# A Minibinder at the Tryptophan Patch of a TlpA Reductase

A tryptophan sits just ahead of the paired cysteines in the TlpA family protein disulfide reductase from a Chitinophagaceae bacterium. Its broad indole ring marks the site covered here by a 92-residue helical minibinder. All structures and binding changes described are computed predictions, not measurements.

Target sequence: MGNPVSLADFKGKYVLLDFWASWCVPCRAENPNIVKAFRTYKDKGFTVLGVALERPDDKQLWMDAIHKDQLTWTQVSDFKFWNNDVAKLYGIAAVPQNFLIDPNGKIIEKNIKGEELEKMLTELFVN

Starting binder: SARERAREAMARLAPDDEEVRGALRGYDDLAEEYRRFARAVAKAGRMTPKAAKRLRRYERLLRDHFEHVREQFRKYLERRRSRGGRRRGRRQ

The two are predicted to dock like this:
């Protein structure tokens, strides 16, 4: 692994485990929706963990994308591209892909985006 | 070219496999970004060192992504073969 962060660090919160990459056009298009969700719910027990499938030579491009897209949550990459250890563990064959994980670590939704993400979080946090 | 023929064949042979389809979509998106950038460079009429470096980066990304597509297709074929083997029922 090479990443110092684990899902255990997020116990007690809802976590959106977000697989993306700086080179992934549809990932970049979805990022504003995730930013909105994070800003709305970060103080209510929601967070995001970004796992980026980057090539070794692309570290600066990855950091630039994080800055430009305002991805101010925890971001990790092992720079192994499609051989990313976390991506392999979760069976990721394409990006974007995500998992919504409850406070006990159970995956409760997969691949939620845009309006569906907003609706799900509203149901979880507003009733 | 051989890559183009292989891409077309994989798309035709696994039309409903989500992993192969997703990998192909990612490859095709990246290829379009590359073509868009290459056309912009050609229109500008000048190959700066920065533009050349970016074109080489696209070429490496496309090559590595195509290998990912091939790996997803290989896994698809293995899944098909395993299911076919189960229908026979018995082995010696």
């Amino acid at each position: 692994m090479g990443n110092p962060v684990s899902l255990a660090d997020f116990k007690g919160k809802y976590v959106l485990l977000d697989f993306w990459a700086s080179w992934c056009v549809p990932c970049r298009a979805e990022n504003p929706n995730i930013v909105k969700a994070f800003r709305t719910y970060k103080d209510k027990g929601f967070t995001v963990l970004g796992v980026a499938l980057e090539r070794p030579d692309d570290k600066q491009l990855w950091m630039d994308a994080i800055h430009k897209d305002q991805l101010t949550w925890t971001q990790v990459s092992d720079f192994k591209f499609w051989n990313n250890d976390v991506a392999k563990l979760y069976g990721i064959a394409a990006v974007p892909q995500n998992f919504l994980i409850d406070p006990n670590g159970k995956i409760i939704e997969k691949n939620i985006k845009g309006e569906e993400l907003e609706k799900m979080l509203t149901e979880l946090f507003v009733n | 070219s051989a890559r183009e023929r292989a891409r077309e064949a994989m798309a035709r042979l696994a039309p409903d496999d989500e992993e192969v389809r997703g990998a192909l979509r990612g490859y095709d998106d990246l290829a379009e970004e590359y073509r868009r950038f290459a056309r912009a460079v050609a229109k500008a009429g000048r190959m700066t060192p920065k533009a050349a470096k970016r074109l080489r980066r696209y070429e490496r990304l496309l090559r590595d992504h195509f290998e990912h597509v091939r790996e997803q297709f290989r896994k698809y074929l293995e899944r098909r073969r395993s299911r076919g083997g189960r229908r026979r029922g018995r082995r010696q």

That tryptophan, Trp23, forms an aromatic patch with the target's Phe81 and Trp82. Around it lie the target's charged Arg55 and Asp58, a loop from Gly91 to Val95, and the helical Val25 and Pro26. The binder faces them with helices 2 and 3. Every mutant is made from the incumbent, the best binder so far, and its mutations carry forward only if it takes the incumbent's place.

## The Ala93 edge and the charges around Arg55

The first mutant combines E19L and L30F in helix 2, where Glu19 rests on target Ala93 and Leu30 grazes target Trp23. It is predicted to bind far more weakly than the starting design. No reliable bound arrangement emerges, so contacts cannot tell whether the lost charge or the added ring is responsible.

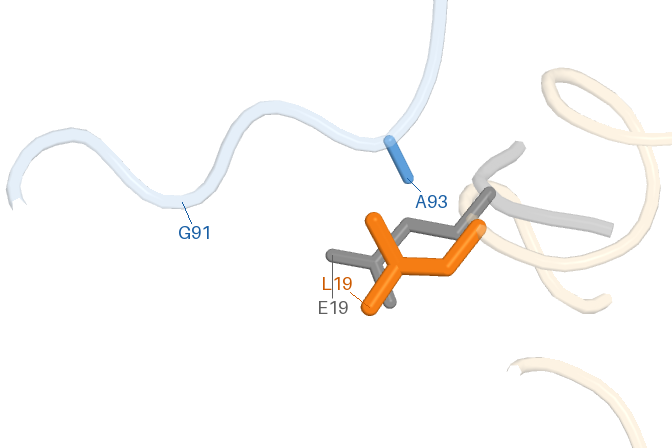
E19L beside target Gly91 and Ala93, with the old side chain gray, the new one orange and target residues blue. The close-ups each come from a single predicted structure, whose polar contacts are dashed; the text goes by what most predictions agree on, which may be fewer bonds.

In helix 3, D64E lengthens an aspartate that forms a salt bridge with target Arg55 and lies against Phe81. Its partner, H68L, replaces a histidine that touches target Trp82 and Ala93 and hydrogen-bonds to the latter's backbone. Predicted binding is greatly reduced, and the binder's placement becomes uncertain. Leucine cannot make that hydrogen bond, and glutamate may overshoot the salt bridge.

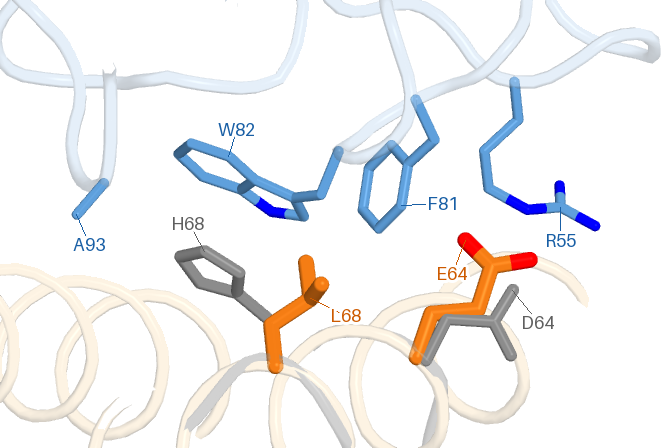
H68L and D64E, overlaid on the earlier pose, with target Arg55, Phe81, Trp82 and Ala93.

G22A adds a methyl group where the binder skims target Ala94, while R57K alters an arginine that pairs with the target's Asp58 and leans on its Leu61. The pair is predicted to diminish binding sharply. With no dependable complex to inspect, crowding at the glycine and lysine's shorter reach both remain possible causes.

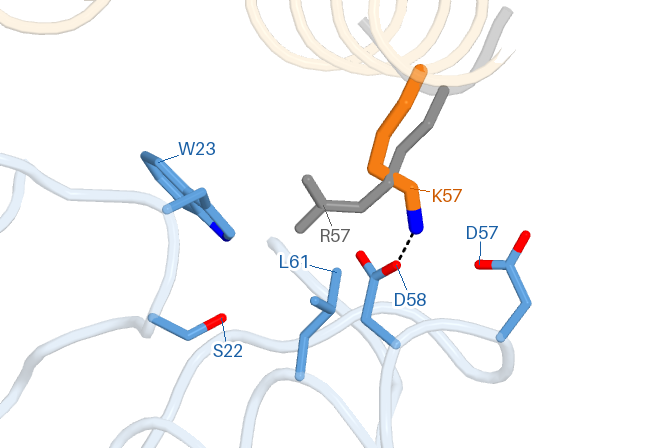
R57K near target Trp23, Asp57, Asp58 and Leu61.

E19V and H68W change binder residues that both meet target Ala93, the histidine also lying against target Trp82. This mutant is predicted to bind much worse and has no well-defined position on the target. An indole may be too large to fit where the smaller imidazole reaches the backbone.

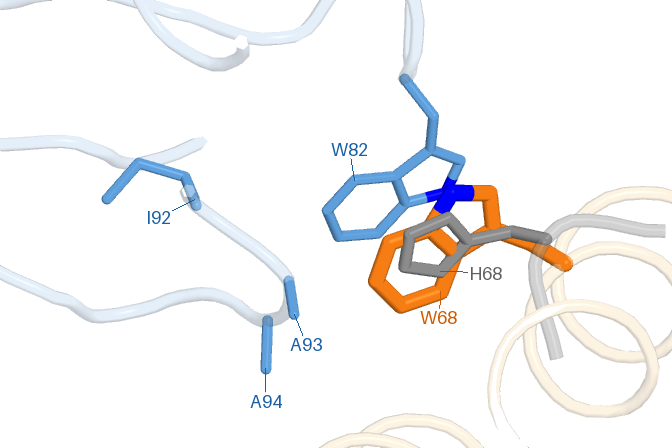
H68W with target Trp82, Ile92, Ala93 and Ala94.

E19L and H68Y give the same neighbors of target Ala93 a leucine and a tyrosine. Predicted binding falls steeply, again without a trustworthy pose. Tyrosine can donate a hydrogen bond, but its hydroxyl lies farther out than histidine's nitrogens and might miss the target backbone.

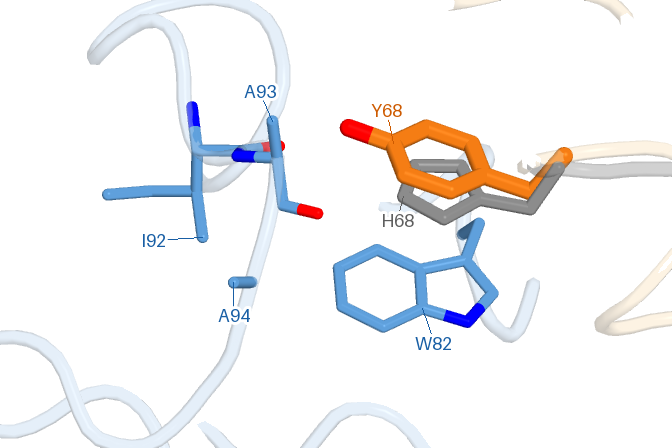
H68Y, overlaid on the earlier pose, with target Trp82, Ile92, Ala93 and Ala94.

A23Y enlarges a binder alanine that brushes target Ala93 and Ala94, and R60E reverses a positive charge close to target Arg55. The mutant is predicted to bind far more weakly, and its docking is unresolved. Relieving repulsion seems favorable in principle, which casts suspicion on the bulky tyrosine, but the two effects cannot be separated.

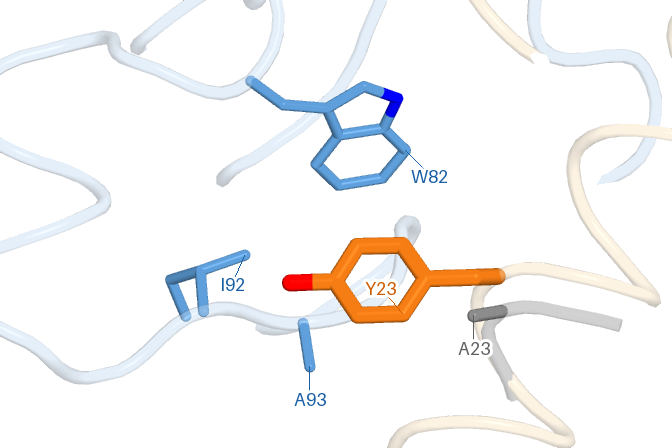
A23Y beside target Trp82, Ile92 and Ala93.

E19F puts a ring at the binder's contact with target Ala93, while D64Q neutralizes the partner of target Arg55. Predicted binding is much reduced. The new contacts cannot be assigned, although glutamine's inability to form a salt bridge is a plausible cost.

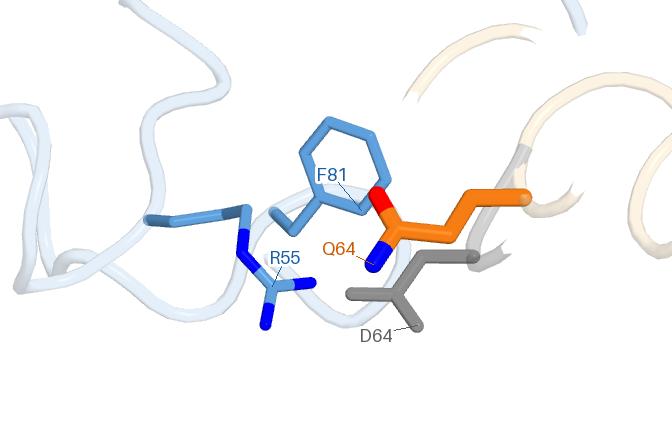
D64Q with target Arg55 and Phe81.

## The Gly91 to Val95 loop and the flanks of the site

E19R and A23L both alter helix 2, where the glutamate lies on target Ala93 and the alanine just reaches Ala93 and Ala94. Together they are predicted to diminish binding greatly, leaving no credible placement. Longer side chains may hold the helix away from this target loop.

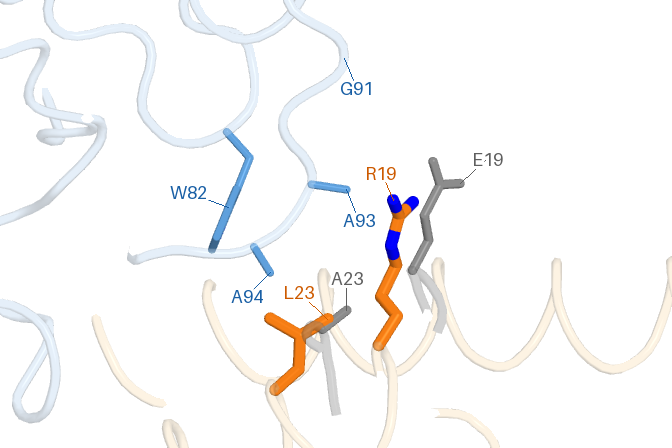
A23L and E19R with target Trp82, Gly91, Ala93 and Ala94.

The binder's Glu19 and Gln72 approach target Ala93 from different helices, and E19W with Q72M makes both hydrophobic. The mutant is predicted to bind far worse, and its contacts are indeterminate. Perhaps an alanine offers too little surface to bury such large groups.

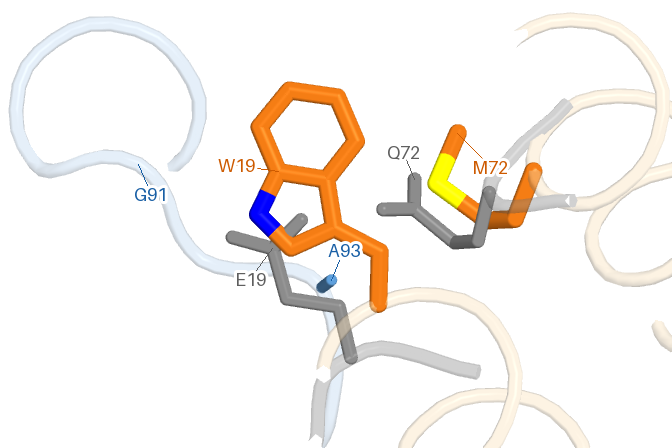
E19W and Q72M near target Gly91 and Ala93.

E19L is next paired with G26T. The binder's Glu19 rests on target Ala93, while Gly26, farther along helix 2, has no lasting contact. Predicted binding is improved, and this mutant becomes the incumbent. Leu19 keeps the Ala93 contact, and Thr26 settles against target Trp23 and hydrogen-bonds to the backbone of target Val95. Elsewhere, binder His65 gains contact with target Phe81 and a hydrogen bond to Trp82, while binder Arg57 nears the like-charged target Arg55. Threonine plausibly fills a gap and fastens the helix to the loop, though neither mutation is tested alone.

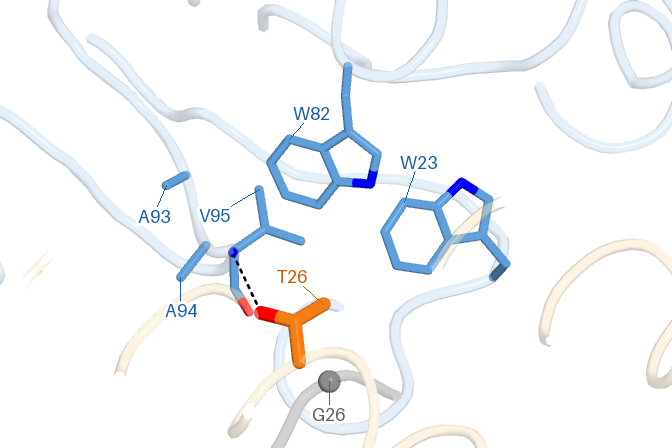
G26T among target Trp23, Trp82, Ala93, Ala94 and Val95.

L19Q makes the new leucine on target Ala93 polar, and A23K extends the binder alanine that skims Ala93 and Ala94. The mutant is predicted to bind more weakly than the incumbent. Gln19 still touches Ala93 and hydrogen-bonds to the backbone of target Gly91. Binder Lys23 meets target Trp82 and forms a main-chain hydrogen bond with Ala93. However, the binder's His68 and Gln72 lose their hold on Ala93, suggesting that helix 2 gains at the expense of helix 3.

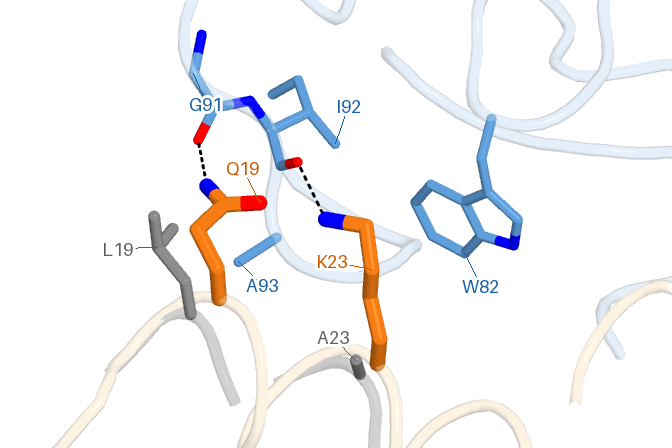
L19Q and A23K with target Trp82, Gly91, Ile92 and Ala93.

R57I removes the binder arginine that bridges to target Asp58, and H68M replaces the histidine held against target Trp82 and the Ala93 backbone. Predicted binding drops heavily, with no settled pose. Both substitutions give up a directional polar interaction, which flexible or nonpolar packing may not repay.

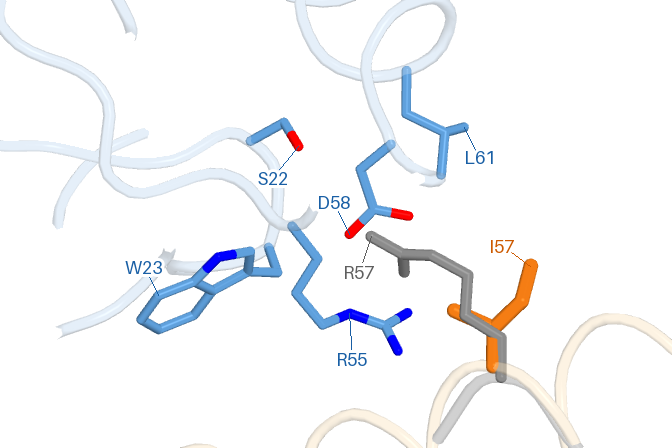
R57I, overlaid on the earlier pose, with target Trp23, Arg55, Asp58 and Leu61.

G22K introduces a long side chain where the binder lightly meets target Ala93 and Ala94. T26L replaces the threonine that touches target Trp23 and bonds to the Val95 backbone. This mutant is predicted to bind much worse and cannot be placed reliably. The missing hydroxyl, crowding against the loop, or both could account for it.

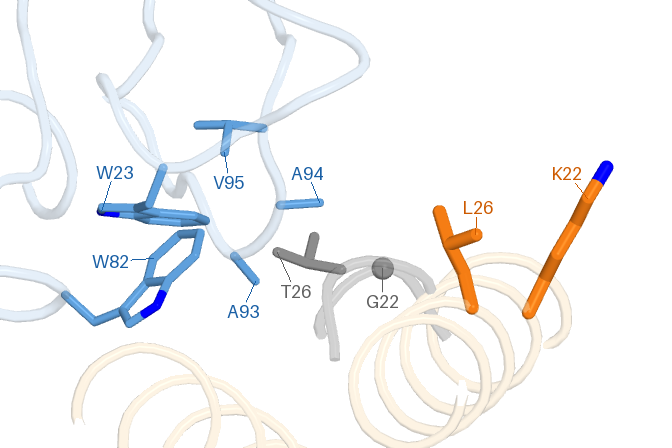
T26L and G22K, overlaid on the earlier pose, with target Trp23, Trp82 and Ala93 to Val95.

A23R changes the binder alanine beside target Ala93 and Ala94, and E33M changes a glutamate lying on target Val25. Predicted binding is greatly reduced. Met33 retains the Val25 contact, while binder Arg23 reaches target Trp82 and hydrogen-bonds to the backbone of Ile92 and Ala93. As in the lysine mutant, binder His68 loses its bond to Ala93, so the new bonds may be displacing a more useful one.

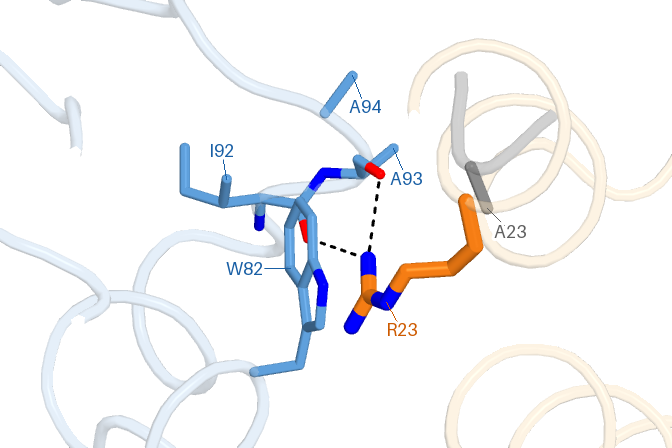
A23R beside target Trp82, Ile92, Ala93 and Ala94.

## Helix 3 and the aromatic patch

L61F enlarges the binder leucine nestled among target Trp23, Arg55 and Phe81, and A23L enlarges the alanine near target Ala93 and Ala94. The mutant is predicted to bind far more weakly. The binder shifts, with its Phe61 touching target Ala21, Trp23, Phe81 and Val95 and its Leu23 only grazing Ala93. Binder Thr26 and His65 both come away from target Trp23. The added bulk appears to be accommodated by moving the binder off its existing contacts.

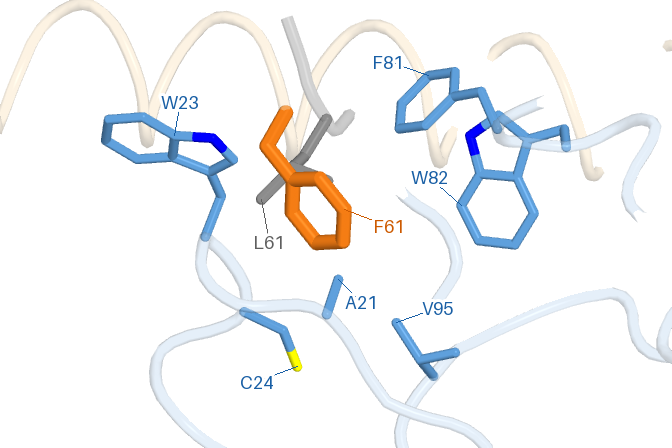
L61F, with the old binder overlaid on the new pose, among target Ala21, Trp23, Phe81, Trp82 and Val95.

H65L replaces a binder histidine that touches target Trp23, Phe81 and Trp82 and hydrogen-bonds to the last. R70L changes an arginine with no persistent target contact. The pair is predicted to boost binding strongly, and both mutations join Leu19 and Thr26 in the incumbent. Leu65 lies against the same aromatic rings, while Leu70 remains out of steady contact. Binder Asp29 now meets target Pro26, and binder Arg57 loses both its salt bridge to target Asp58 and its unfavorable proximity to Arg55. Leucine probably suits the patch because it is cheaper to bury than a polar imidazole, although Leu70 could contribute indirectly through the binder's fold.

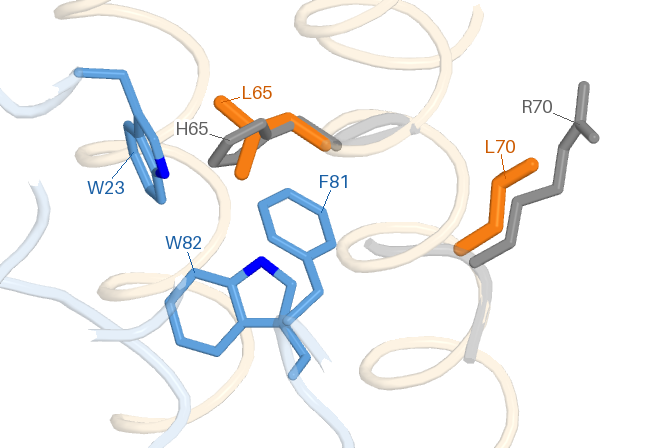
H65L and R70L with target Trp23, Phe81 and Trp82.

A23D puts a charge on the binder alanine bordering target Ala93 and Ala94, while Q72H replaces the glutamine resting on Ala93. Predicted binding is far below the new incumbent's, and no convincing complex forms. A carboxylate may be poorly tolerated near the loop's backbone carbonyls, but the histidine's share is unknown.

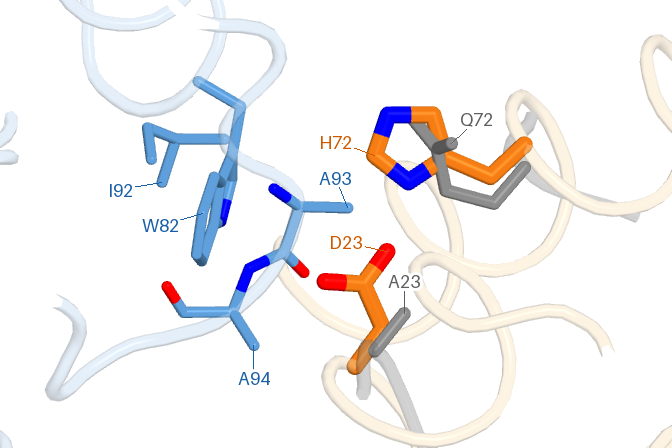
Q72H and A23D, overlaid on the earlier pose, with target Trp82, Ile92, Ala93 and Ala94.

L19N and H68I replace the binder leucine on target Ala93 and the histidine that spans target Trp82 and Ala93. The mutant is predicted to bind much worse. Asn19 hardly reaches Ala93, and Ile68 retains only Trp82, with no backbone hydrogen bond. A loosened grip on the loop is the likely cause.

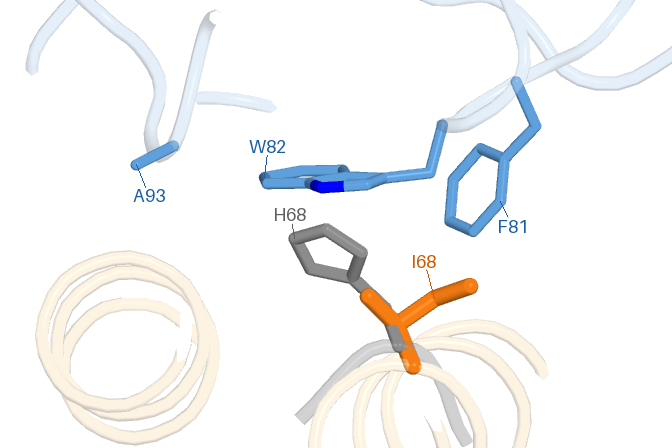
H68I with target Phe81, Trp82 and Ala93.

A23L, at the binder's light contact with target Ala93 and Ala94, accompanies D64N, at the aspartate that pairs with target Arg55 and touches Phe81. These mutations are predicted to diminish binding severely, leaving the pose in doubt. Asparagine preserves aspartate's size without its charge, so the lost salt bridge may matter, though leucine's bulk could also be responsible.

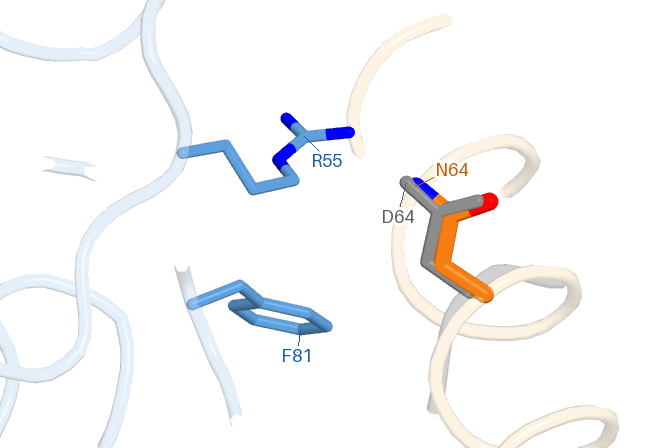
D64N, overlaid on the earlier pose, with target Arg55 and Phe81.

## The interface as a whole

The best design carries E19L, G26T, H65L and R70L. It is predicted to bind far more tightly than the starting binder, and its interface is modelled with confidence.

Final binder: SARERAREAMARLAPDDELVRGALRTYDDLAEEYRRFARAVAKAGRMTPKAAKRLRRYERLLRDLFEHVLEQFRKYLERRRSRGGRRRGRRQ

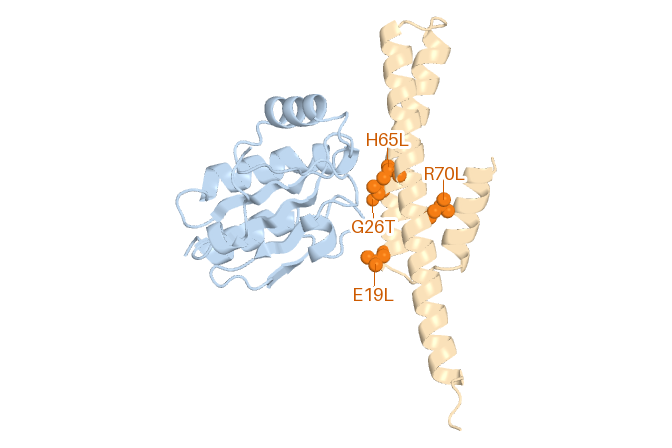
The final complex, with the target pale blue, the binder pale orange and side chains that differ from the start as orange spheres.

The predictions favor moderate-sized aliphatic side chains on the target's aromatic patch of Trp23, Phe81 and Trp82, supplied by binder Leu61 and Leu65. Around this core they favor precisely placed polar groups: Thr26 for the backbone of target Val95, His68 for the backbone of target Ala93, and Asp64 for target Arg55. The binder's Leu19 and Gln72 complete the packing on Ala93, while its Asp29 and Glu33 cover target Pro26 and Val25. The salt bridge to target Asp58 appears dispensable in the final design.

The predictions disfavor enlarging binder Gly22 or Ala23 beside the target loop, putting a ring at binder position 61, and replacing His68 or Asp64. Because every mutation comes with a partner, these preferences are inferred from combinations. Together they point to a binder that covers the rings with leucines, stays small beside the loop and preserves its hydrogen bonds to the target backbone.